# Antibody mutations against acyl carrier protein 2

The target is bacterial acyl carrier protein 2: MTETEILERIRSIFQENFAIDPARVTPEAHLFEELDLDSIDAVDLAIKLQEMTGRRIKPEEFKSVRTVGDVIGAVQSLLAA

The starting antibody Fv, with each chain numbered sequentially, is: VH: QVQLVQSGAEVKKPGASVKVSCKASGYTFTRYFIHWVRQAPGQGLEWMGRIKPRSGSTKYAPRLQDRVTMTRDTSTSTVYMELSSLRSEDTAVYYCARDLRGKWLTFDVWGQGTTVTVSS VL: DVVMTQSPLSLPVTLGQPASISCKSSQSLLVSTGLNFLNWFQQRPGQSPRRLIYKASIRASGVPDRFSGSGSGTDFTLKISRVEAEDVGVYYCMQPLKGRYTFGQGTRLEIK

Predicted complex (target, then binder):
């Protein structure tokens, strides 16, 4: 998947699961401070990313994720493995 | 009809606490956030914090975080804001407002306001 | 937190004349998709605030077309093309993008 395709899939996830305007979902956007995700939302996001990639996400990998760009990078790493 | 209906006016002495309710109707309560905003007499709007009704997660303004608590009751579709250690400076109208992120954002619906008067 | 600064704080206007209110943010509200996340609210005397403008330039439902918003990044403007008696009140800008939501100080519009 291209970076653009990953971002569009992430925008769909954010809109459908968190009711976040896709226009706010940019690589520089902060997940917790700007998009206002909490720990429950982070678990939901991890589940959706596992469904999208078919790969398991280790909890420690997700603790370091802060921006949408970090999510894109995590997805790219999972798909490359 | 989407509505936020707040509890009635309160008169309190310094050092007491106040708990204001905000009952939501006409929409799915747990899908949207509720924020609290207050307005002292003749002053502007001050954001106090918000609660996510689904999770109960809260975020508060730093000036108030030691004294404010927001809770919700999903069975009654009601949010509560409690402010403790009241001071005369806390005299204000307190509003709740809905945050409709993902579509036509932010504070599209406001409660009618609750006047809290703190006087000795 | 993002500081929102309005000017003027008091705006006496002759009925039928235009009005213009400035709002400046301490951080850019422009996102990489090209949208600016800046809202305007009107509060008439004795009433709850009402949403006028969102995303800097989009009028909320039921808001007359004499109200318009413009600007980008850190500088935003609310304009009323012809002030009517019902426009008396206080106008607030607010950012819902970064950190905790923050309001400007308010601009009190009065008919002179």
């Amino acid at each position: 998947m291209t970076e653009t395709e990953i971002l569009e899939r992430i925008r769909s996830i954010f809109q459908e699961n968190f009711a976040i305007d896709p226009a706010r979902v940019t690589p520089e956007a902060h997940l917790f401070e700007e998009l206002d995700l909490d720990s429950i939302d982070a678990v939901d996001l991890a589940i959706k990313l596992q469904e999208m990639t078919g790969r398991r996400i280790k909890p420690e990998e997700f603790k370091s994720v802060r921006t949408v760009g970090d999510v894109i990078g995590a997805v790219q790493s999972l798909l490359a493995a | 009809q989407v509505q936020l209906v707040q509890s009635g006016a309160e008169v309190k002495k310094p050092g007491a606490s106040v708990k204001v309710s905000c009952k939501a109707s006409g929409y799915t309560f747990t899908r949207y956030f509720i924020h609290w905003v207050r307005q002292a007499p003749g002053q502007g709007l001050e954001w106090m914090g918000r609660i996510k009704p689904r999770s109960g997660s809260t975020k508060y303004a730093p000036r108030l975080q030691d004294r404010v608590t927001m809770t919700r009751d999903t069975s009654t579709s009601t949010v509560y804001m409690e402010l403790s250690s009241l001071r005369s400076e806390d005299t204000a109208v307190y509003y709740c407002a809905r945050d409709l992120r993902g579509k036509w954002l932010t504070f599209d619906v406001w409660g009618q306001g609750t006047t809290v008067t703190v006087s000795s | 937190d993002v500081v929102m600064t309005q000017s003027p704080l008091s705006l006496p206007v002759t009925l039928g004349q235009p009005a213009s209110i400035s709002c400046k943010s301490s951080q850019s509200l422009l996102v990489s998709t090209g949208l600016n996340f800046l809202n305007w609210f009107q509060q008439r005397p004795g009433q709850s605030p009402r949403r006028l403008i969102y995303k800097a330039s989009i009028r909320a439902s039921g808001v007359p077309d004499r109200f318009s918003g413009s600007g980008s990044g850190t500088d935003f403007t609310l304009k009323i093309s012809r002030v009517e008696a019902e426009d008396v009140g206080v106008y607030y800008c607010m950012q819902p993008l970064k950190g905790r939501y923050t309001f400007g100080q308010g601009t009190r519009l009065e008919i002179k």

All structures and outcomes here are a model's predictions, and none has been tested experimentally.

## 1. VH Arg101

Q: Is mutating VH arginine 101 to alanine, in CDR-H3, predicted to weaken or strengthen binding?

A: Weaken. In the template, meaning the best design so far, VH Arg101 rests against target Ile20 and hydrogen-bonds to the backbone of target Leu35. Alanine probably lacks the reach for this, though the mutant cannot be placed reliably on the target.

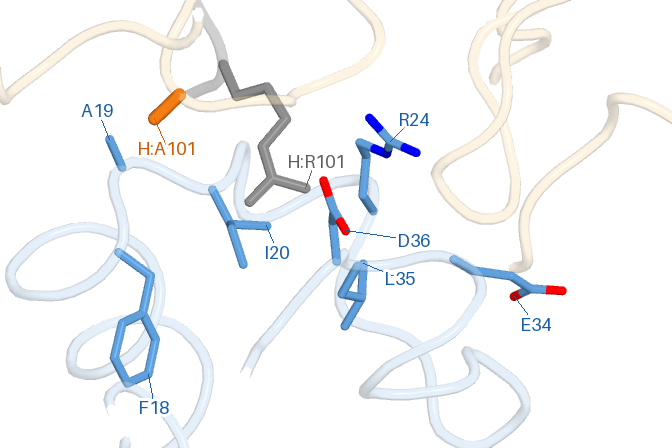
VH arginine 101 (gray) to alanine (orange) is overlaid on the template's pose, with target residues including Ile20, Arg24 and Leu35 in blue. In every panel, a dashed line is a polar contact in that particular model; only those that persist from model to model count as bonds in the text.

## 2. VH Leu105 and VL Gly99

Q: With VH leucine 105 to arginine (CDR-H3) and VL glycine 99 to serine (CDR-L3), is the mutant a poorer predicted binder than the template?

A: Yes, a poorer one. VH Leu105 has no consistent target contact, while VL Gly99 shares a backbone hydrogen bond with target Glu33. The mutant's pose is uncertain, and this pair alone cannot show which mutation is responsible.

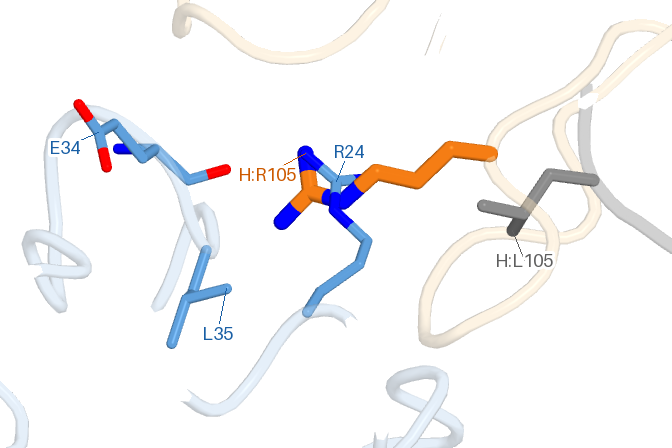
VH leucine 105 to arginine is overlaid on the template's pose near target Arg24, Glu34 and Leu35.

## 3. VL Phe37

Q: True or false: with VL phenylalanine 37 to valine, in CDR-L1, the mutant is predicted to bind less tightly than the template.

A: True. The ring lies against target Ala23 and Arg24. No dependable pose emerges for the mutant, but valine is plausibly too short to cover that surface.

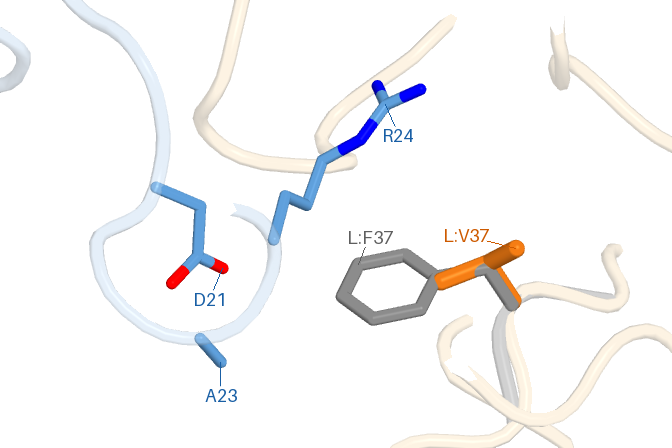
VL phenylalanine 37 to valine is overlaid on the template's pose beside target Ala23 and Arg24.

## 4. VL Phe37

Q: How would VL phenylalanine 37 to lysine change modelled engagement with the target?

A: It weakens engagement. Lysine removes the ring and could bring positive charge near target Arg24. Its placement is uncertain, but since valine also loses ground, the missing ring is the simplest shared explanation.

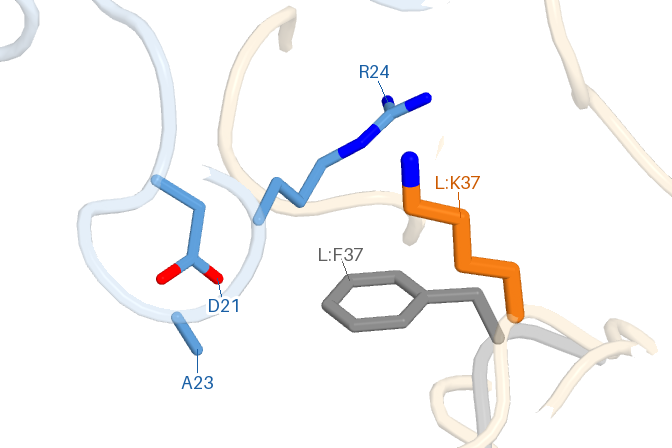
VL phenylalanine 37 to lysine is overlaid on the template's pose beside target Asp21, Ala23 and Arg24.

## 5. VH Phe33

Q: Does VH phenylalanine 33 to proline, in CDR-H1, weaken or strengthen predicted binding?

A: It weakens it. VH Phe33 only grazes target Asp36, and the mutant has no reliable pose, so contacts explain little. Proline restricts the backbone and might distort the loop.

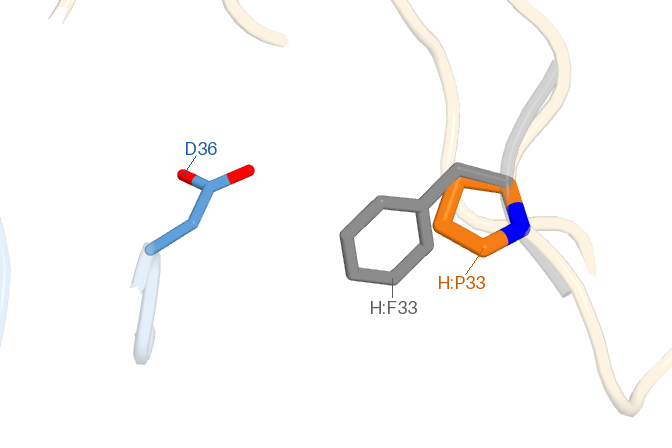
VH phenylalanine 33 to proline is overlaid on the template's pose near target Asp36.

## 6. VL Thr33 and Phe37

Q: Do VL threonine 33 to glycine and VL phenylalanine 37 to leucine, both in CDR-L1, make a poorer predicted binder than the template?

A: Yes. Both original residues touch target Ala23, and the threonine also hydrogen-bonds to its backbone. Trimming them may loosen this patch, though the new contacts are unknown and the two effects cannot be separated.

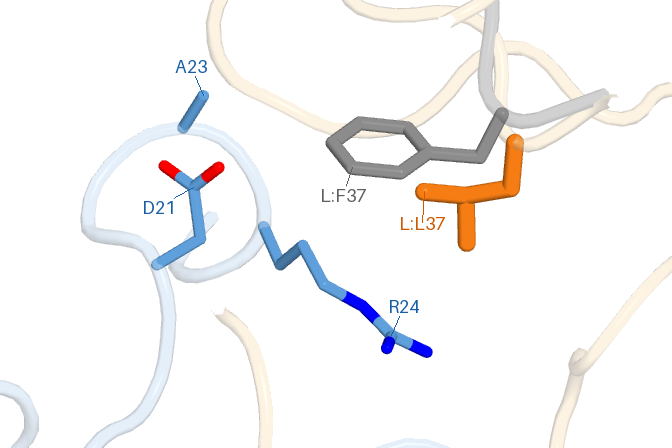
VL phenylalanine 37 to leucine is overlaid on the template's pose beside target Ala23 and Arg24.

## 7. VH Leu105 and VL Val31

Q: True or false: combining VH leucine 105 to serine (CDR-H3) with VL valine 31 to threonine (CDR-L1) loosens predicted binding.

A: True. VH Leu105 makes no lasting target contact, and VL Val31 merely brushes target Ala23 and Thr26. Polar replacements could disturb hydrophobic packing that supports the loops, but without a trustworthy pose the cause stays open.

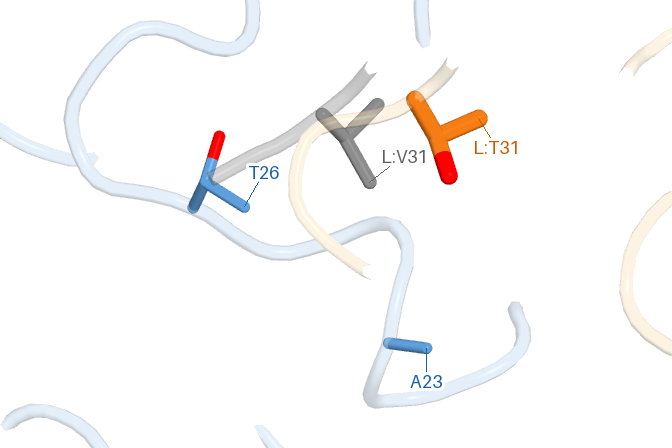
VL valine 31 to threonine is shown with target Ala23 and Thr26.

## 8. VL Val31

Q: How would VL valine 31 to isoleucine change computed engagement with the target?

A: It weakens engagement. The valine's faint contact with target Ala23 and Thr26 does not explain this, and the mutant's position is unresolved. There may be no room for an extra carbon.

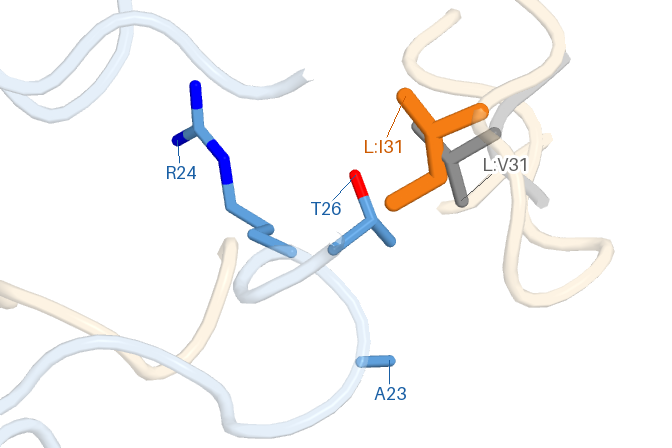
VL valine 31 to isoleucine is overlaid on the template's pose near target Ala23, Arg24 and Thr26.

## 9. VL Gly99

Q: Does VL glycine 99 to serine, on its own, weaken or strengthen predicted binding?

A: It strengthens it greatly, and this mutant becomes the template. Serine keeps the backbone-to-backbone bond with target Glu33, while its side chain also bonds to that backbone and nestles against target Asp36. Nearby, VL Lys98 gains a salt bridge to target Glu34 and VH Lys59 bonds to the backbone of target Phe32, although VL Phe37 leaves target Ala23.

The small hydroxyl appears to seat CDR-L3 on this acidic loop. In hindsight, VH Arg105 is the likely liability in mutant 2.

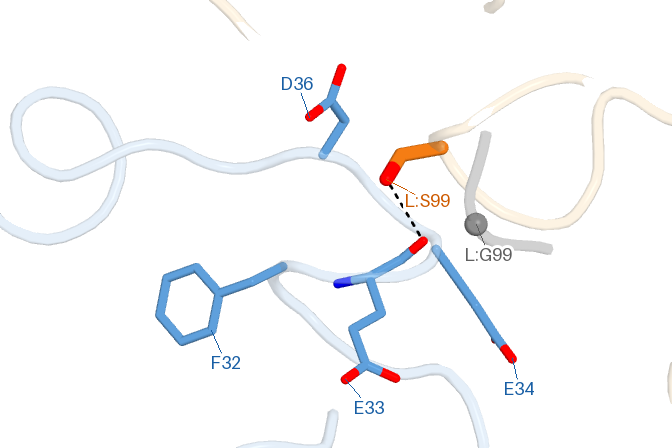
VL glycine 99 to serine is shown with target Phe32, Glu33, Glu34 and Asp36.

## 10. VL Lys55

Q: Is the mutant with VL lysine 55 to isoleucine, in CDR-L2, a poorer predicted binder than the template?

A: Yes, a poorer one. In this template the lysine only skims target Asp21. Isoleucine holds no target contact, though VH Trp104 now presses on that aspartate. Losing a positive charge near the carboxylate may be the cost.

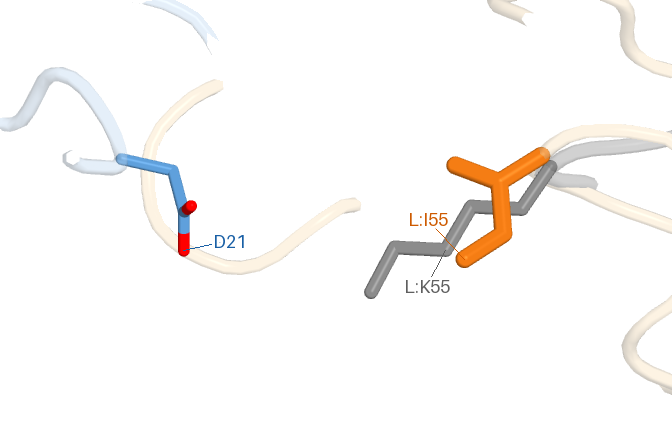
VL lysine 55 to isoleucine is shown with target Asp21.

## 11. VH Arg101

Q: True or false: with VH arginine 101 to aspartate, the mutant is expected to bind less tightly than the template.

A: True. Aspartate replaces a close approach of like charges with packing and a salt bridge to target Arg24. However, it gives up arginine's hydrogen bonds to the backbone of target Glu34 and Leu35, which seem to be worth more than the charge match.

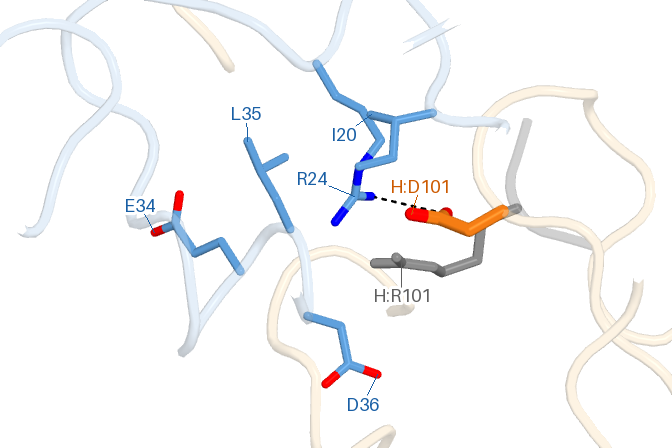
VH arginine 101 to aspartate is shown with target Arg24, Glu34 and Leu35.

## 12. VL Thr33

Q: How would VL threonine 33 to tyrosine, in CDR-L1, alter predicted engagement?

A: It weakens engagement. Tyrosine hydrogen-bonds to target Arg11 and lies against target Pro22 and Ala23, but loses threonine's bond to the Ala23 backbone. Its neighbours gain contacts too, yet VL Ser32 releases target Glu28. The bulky ring may push the loop into a less favorable arrangement.

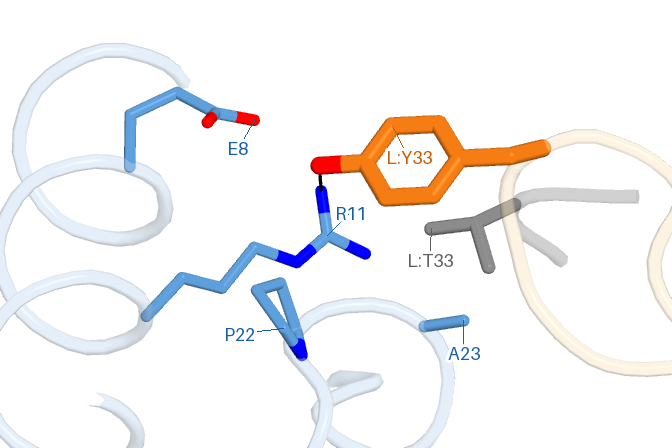
VL threonine 33 to tyrosine is shown near target Arg11, Pro22 and Ala23, with the template overlaid on the mutant's pose.

## 13. VL Ser32

Q: Does VL serine 32 to lysine, in CDR-L1, weaken or strengthen modelled binding?

A: It weakens it. Serine's hydrogen bond to target Glu28 becomes a salt bridge with added packing, and VH Arg101 settles against target Leu35. These contacts do not explain the decline; immobilizing a long, flexible lysine may cost more than it returns.

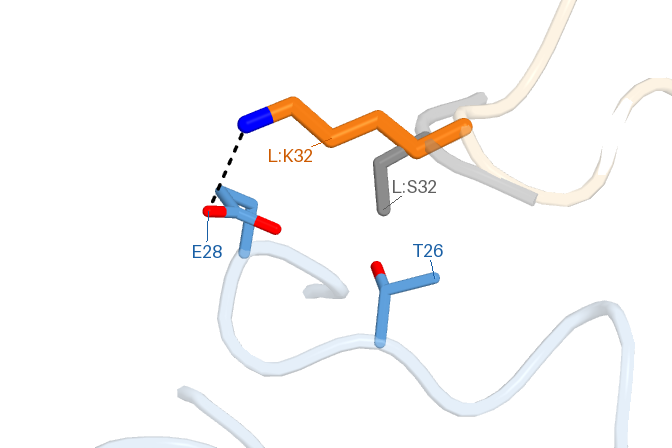
VL serine 32 to lysine is shown with target Thr26 and Glu28.

## 14. VH Gly102 and Trp104

Q: With VH glycine 102 to serine and VH tryptophan 104 to serine, both in CDR-H3, is the mutant a poorer predicted binder than the template?

A: No, it is a far better one and becomes the template. VH Ser102 keeps the backbone bond to target Ala19, VH Ser104 retains a hydrogen bond to target Asp21, and each now also fits snugly against its partner. VH Arg101 gains a backbone bond with target Asp21, while VL Thr33 and VL Leu35 lose their packing against target Ala23.

CDR-H3 seems to lie closer along the target, but neither mutation can be credited alone.

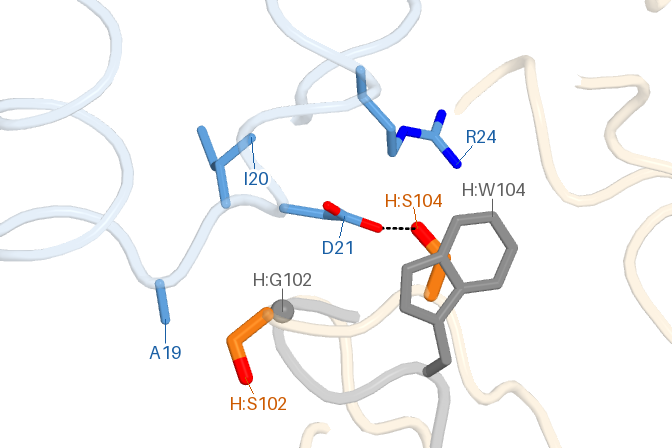
VH glycine 102 to serine and VH tryptophan 104 to serine are shown with target Ala19, Ile20, Asp21 and Arg24.

## 15. VH Arg101

Q: True or false: VH arginine 101 to tryptophan gives looser predicted binding than the template has.

A: True, and by a wide margin. Tryptophan leans on target Ile20, Arg24 and Leu35 but loses the bonds to the target backbone at Asp21, Glu34 and Leu35. VH Ser104 also loses its bond to target Asp21. As with alanine and aspartate, the missing feature appears to be arginine's far-reaching hydrogen bonding.

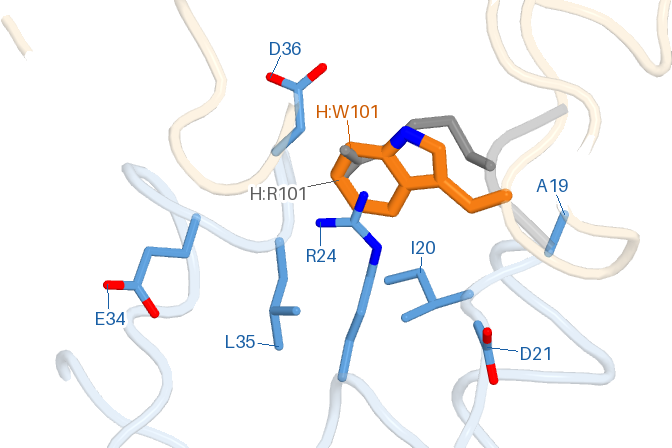
VH arginine 101 to tryptophan is shown with target Ile20, Asp21, Arg24, Glu34 and Leu35.

## 16. VL Pro96

Q: How would VL proline 96 to aspartate, in CDR-L3, change predicted engagement with the target?

A: It strengthens engagement, and the mutation is kept. Aspartate preserves the bond from its own backbone to target Arg24 and adds a salt bridge. That arginine also gains packing from VH Arg101 and a hydrogen bond from VH Ser104, while losing its bond to the VL Leu97 backbone. Unlike in mutant 11, the negative charge arrives without sacrificing VH Arg101, which probably explains the difference.

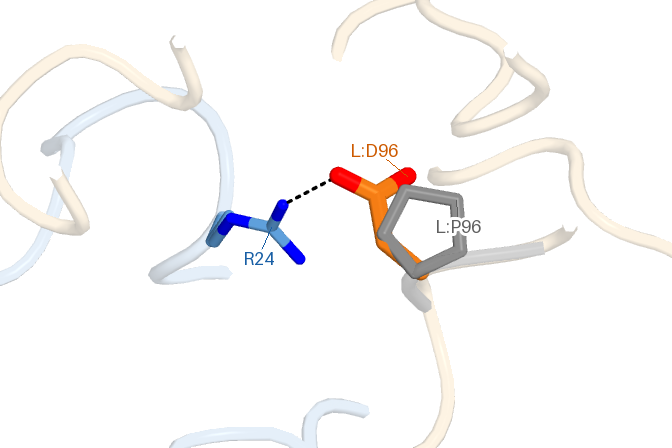
VL proline 96 to aspartate is shown with target Arg24.

## What the target wants from a binder

The best design overall is mutant 16: VH: QVQLVQSGAEVKKPGASVKVSCKASGYTFTRYFIHWVRQAPGQGLEWMGRIKPRSGSTKYAPRLQDRVTMTRDTSTSTVYMELSSLRSEDTAVYYCARDLRSKSLTFDVWGQGTTVTVSS VL: DVVMTQSPLSLPVTLGQPASISCKSSQSLLVSTGLNFLNWFQQRPGQSPRRLIYKASIRASGVPDRFSGSGSGTDFTLKISRVEAEDVGVYYCMQDLKSRYTFGQGTRLEIK

It carries VH Ser102, VH Ser104, VL Asp96 and VL Ser99. Its interface is modelled with confidence, and it is predicted to bind far better than the starting antibody.

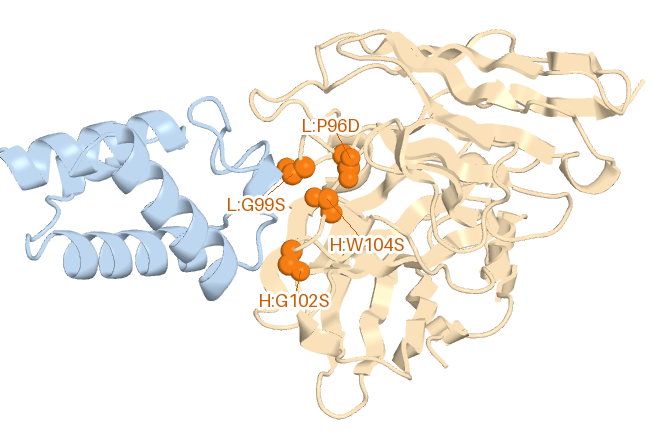
The final complex is shown with the target in pale blue, the antibody in pale orange and the mutated side chains as orange spheres.

The predictions favor positive side chains facing the target's acidic stretch. VH Arg50 and VH Lys59 pair with target Asp36, VH Lys52 with target Asp38 and Asp41, and VL Lys98 with target Glu34. Separately, VL Lys55 pairs with target Asp21. Around target Arg24, they favor aspartate at VL 96 and phenylalanine at VL 37, with arginine at VH 101 reaching the target backbone despite the neighbouring like charge.

Small hydroxyl side chains are favored where the loops meet the target closely: serine at VL 99 and VL 32, threonine at VL 33, and serines at VH 102 and 104, tested only together.

The predictions argue against replacing VH Arg101, VL Phe37 or VL Lys55, enlarging VL 31 to 33, or placing proline at VH 33 or arginine at VH 105. An added salt bridge or broader packing tends not to pay when it displaces existing hydrogen bonds.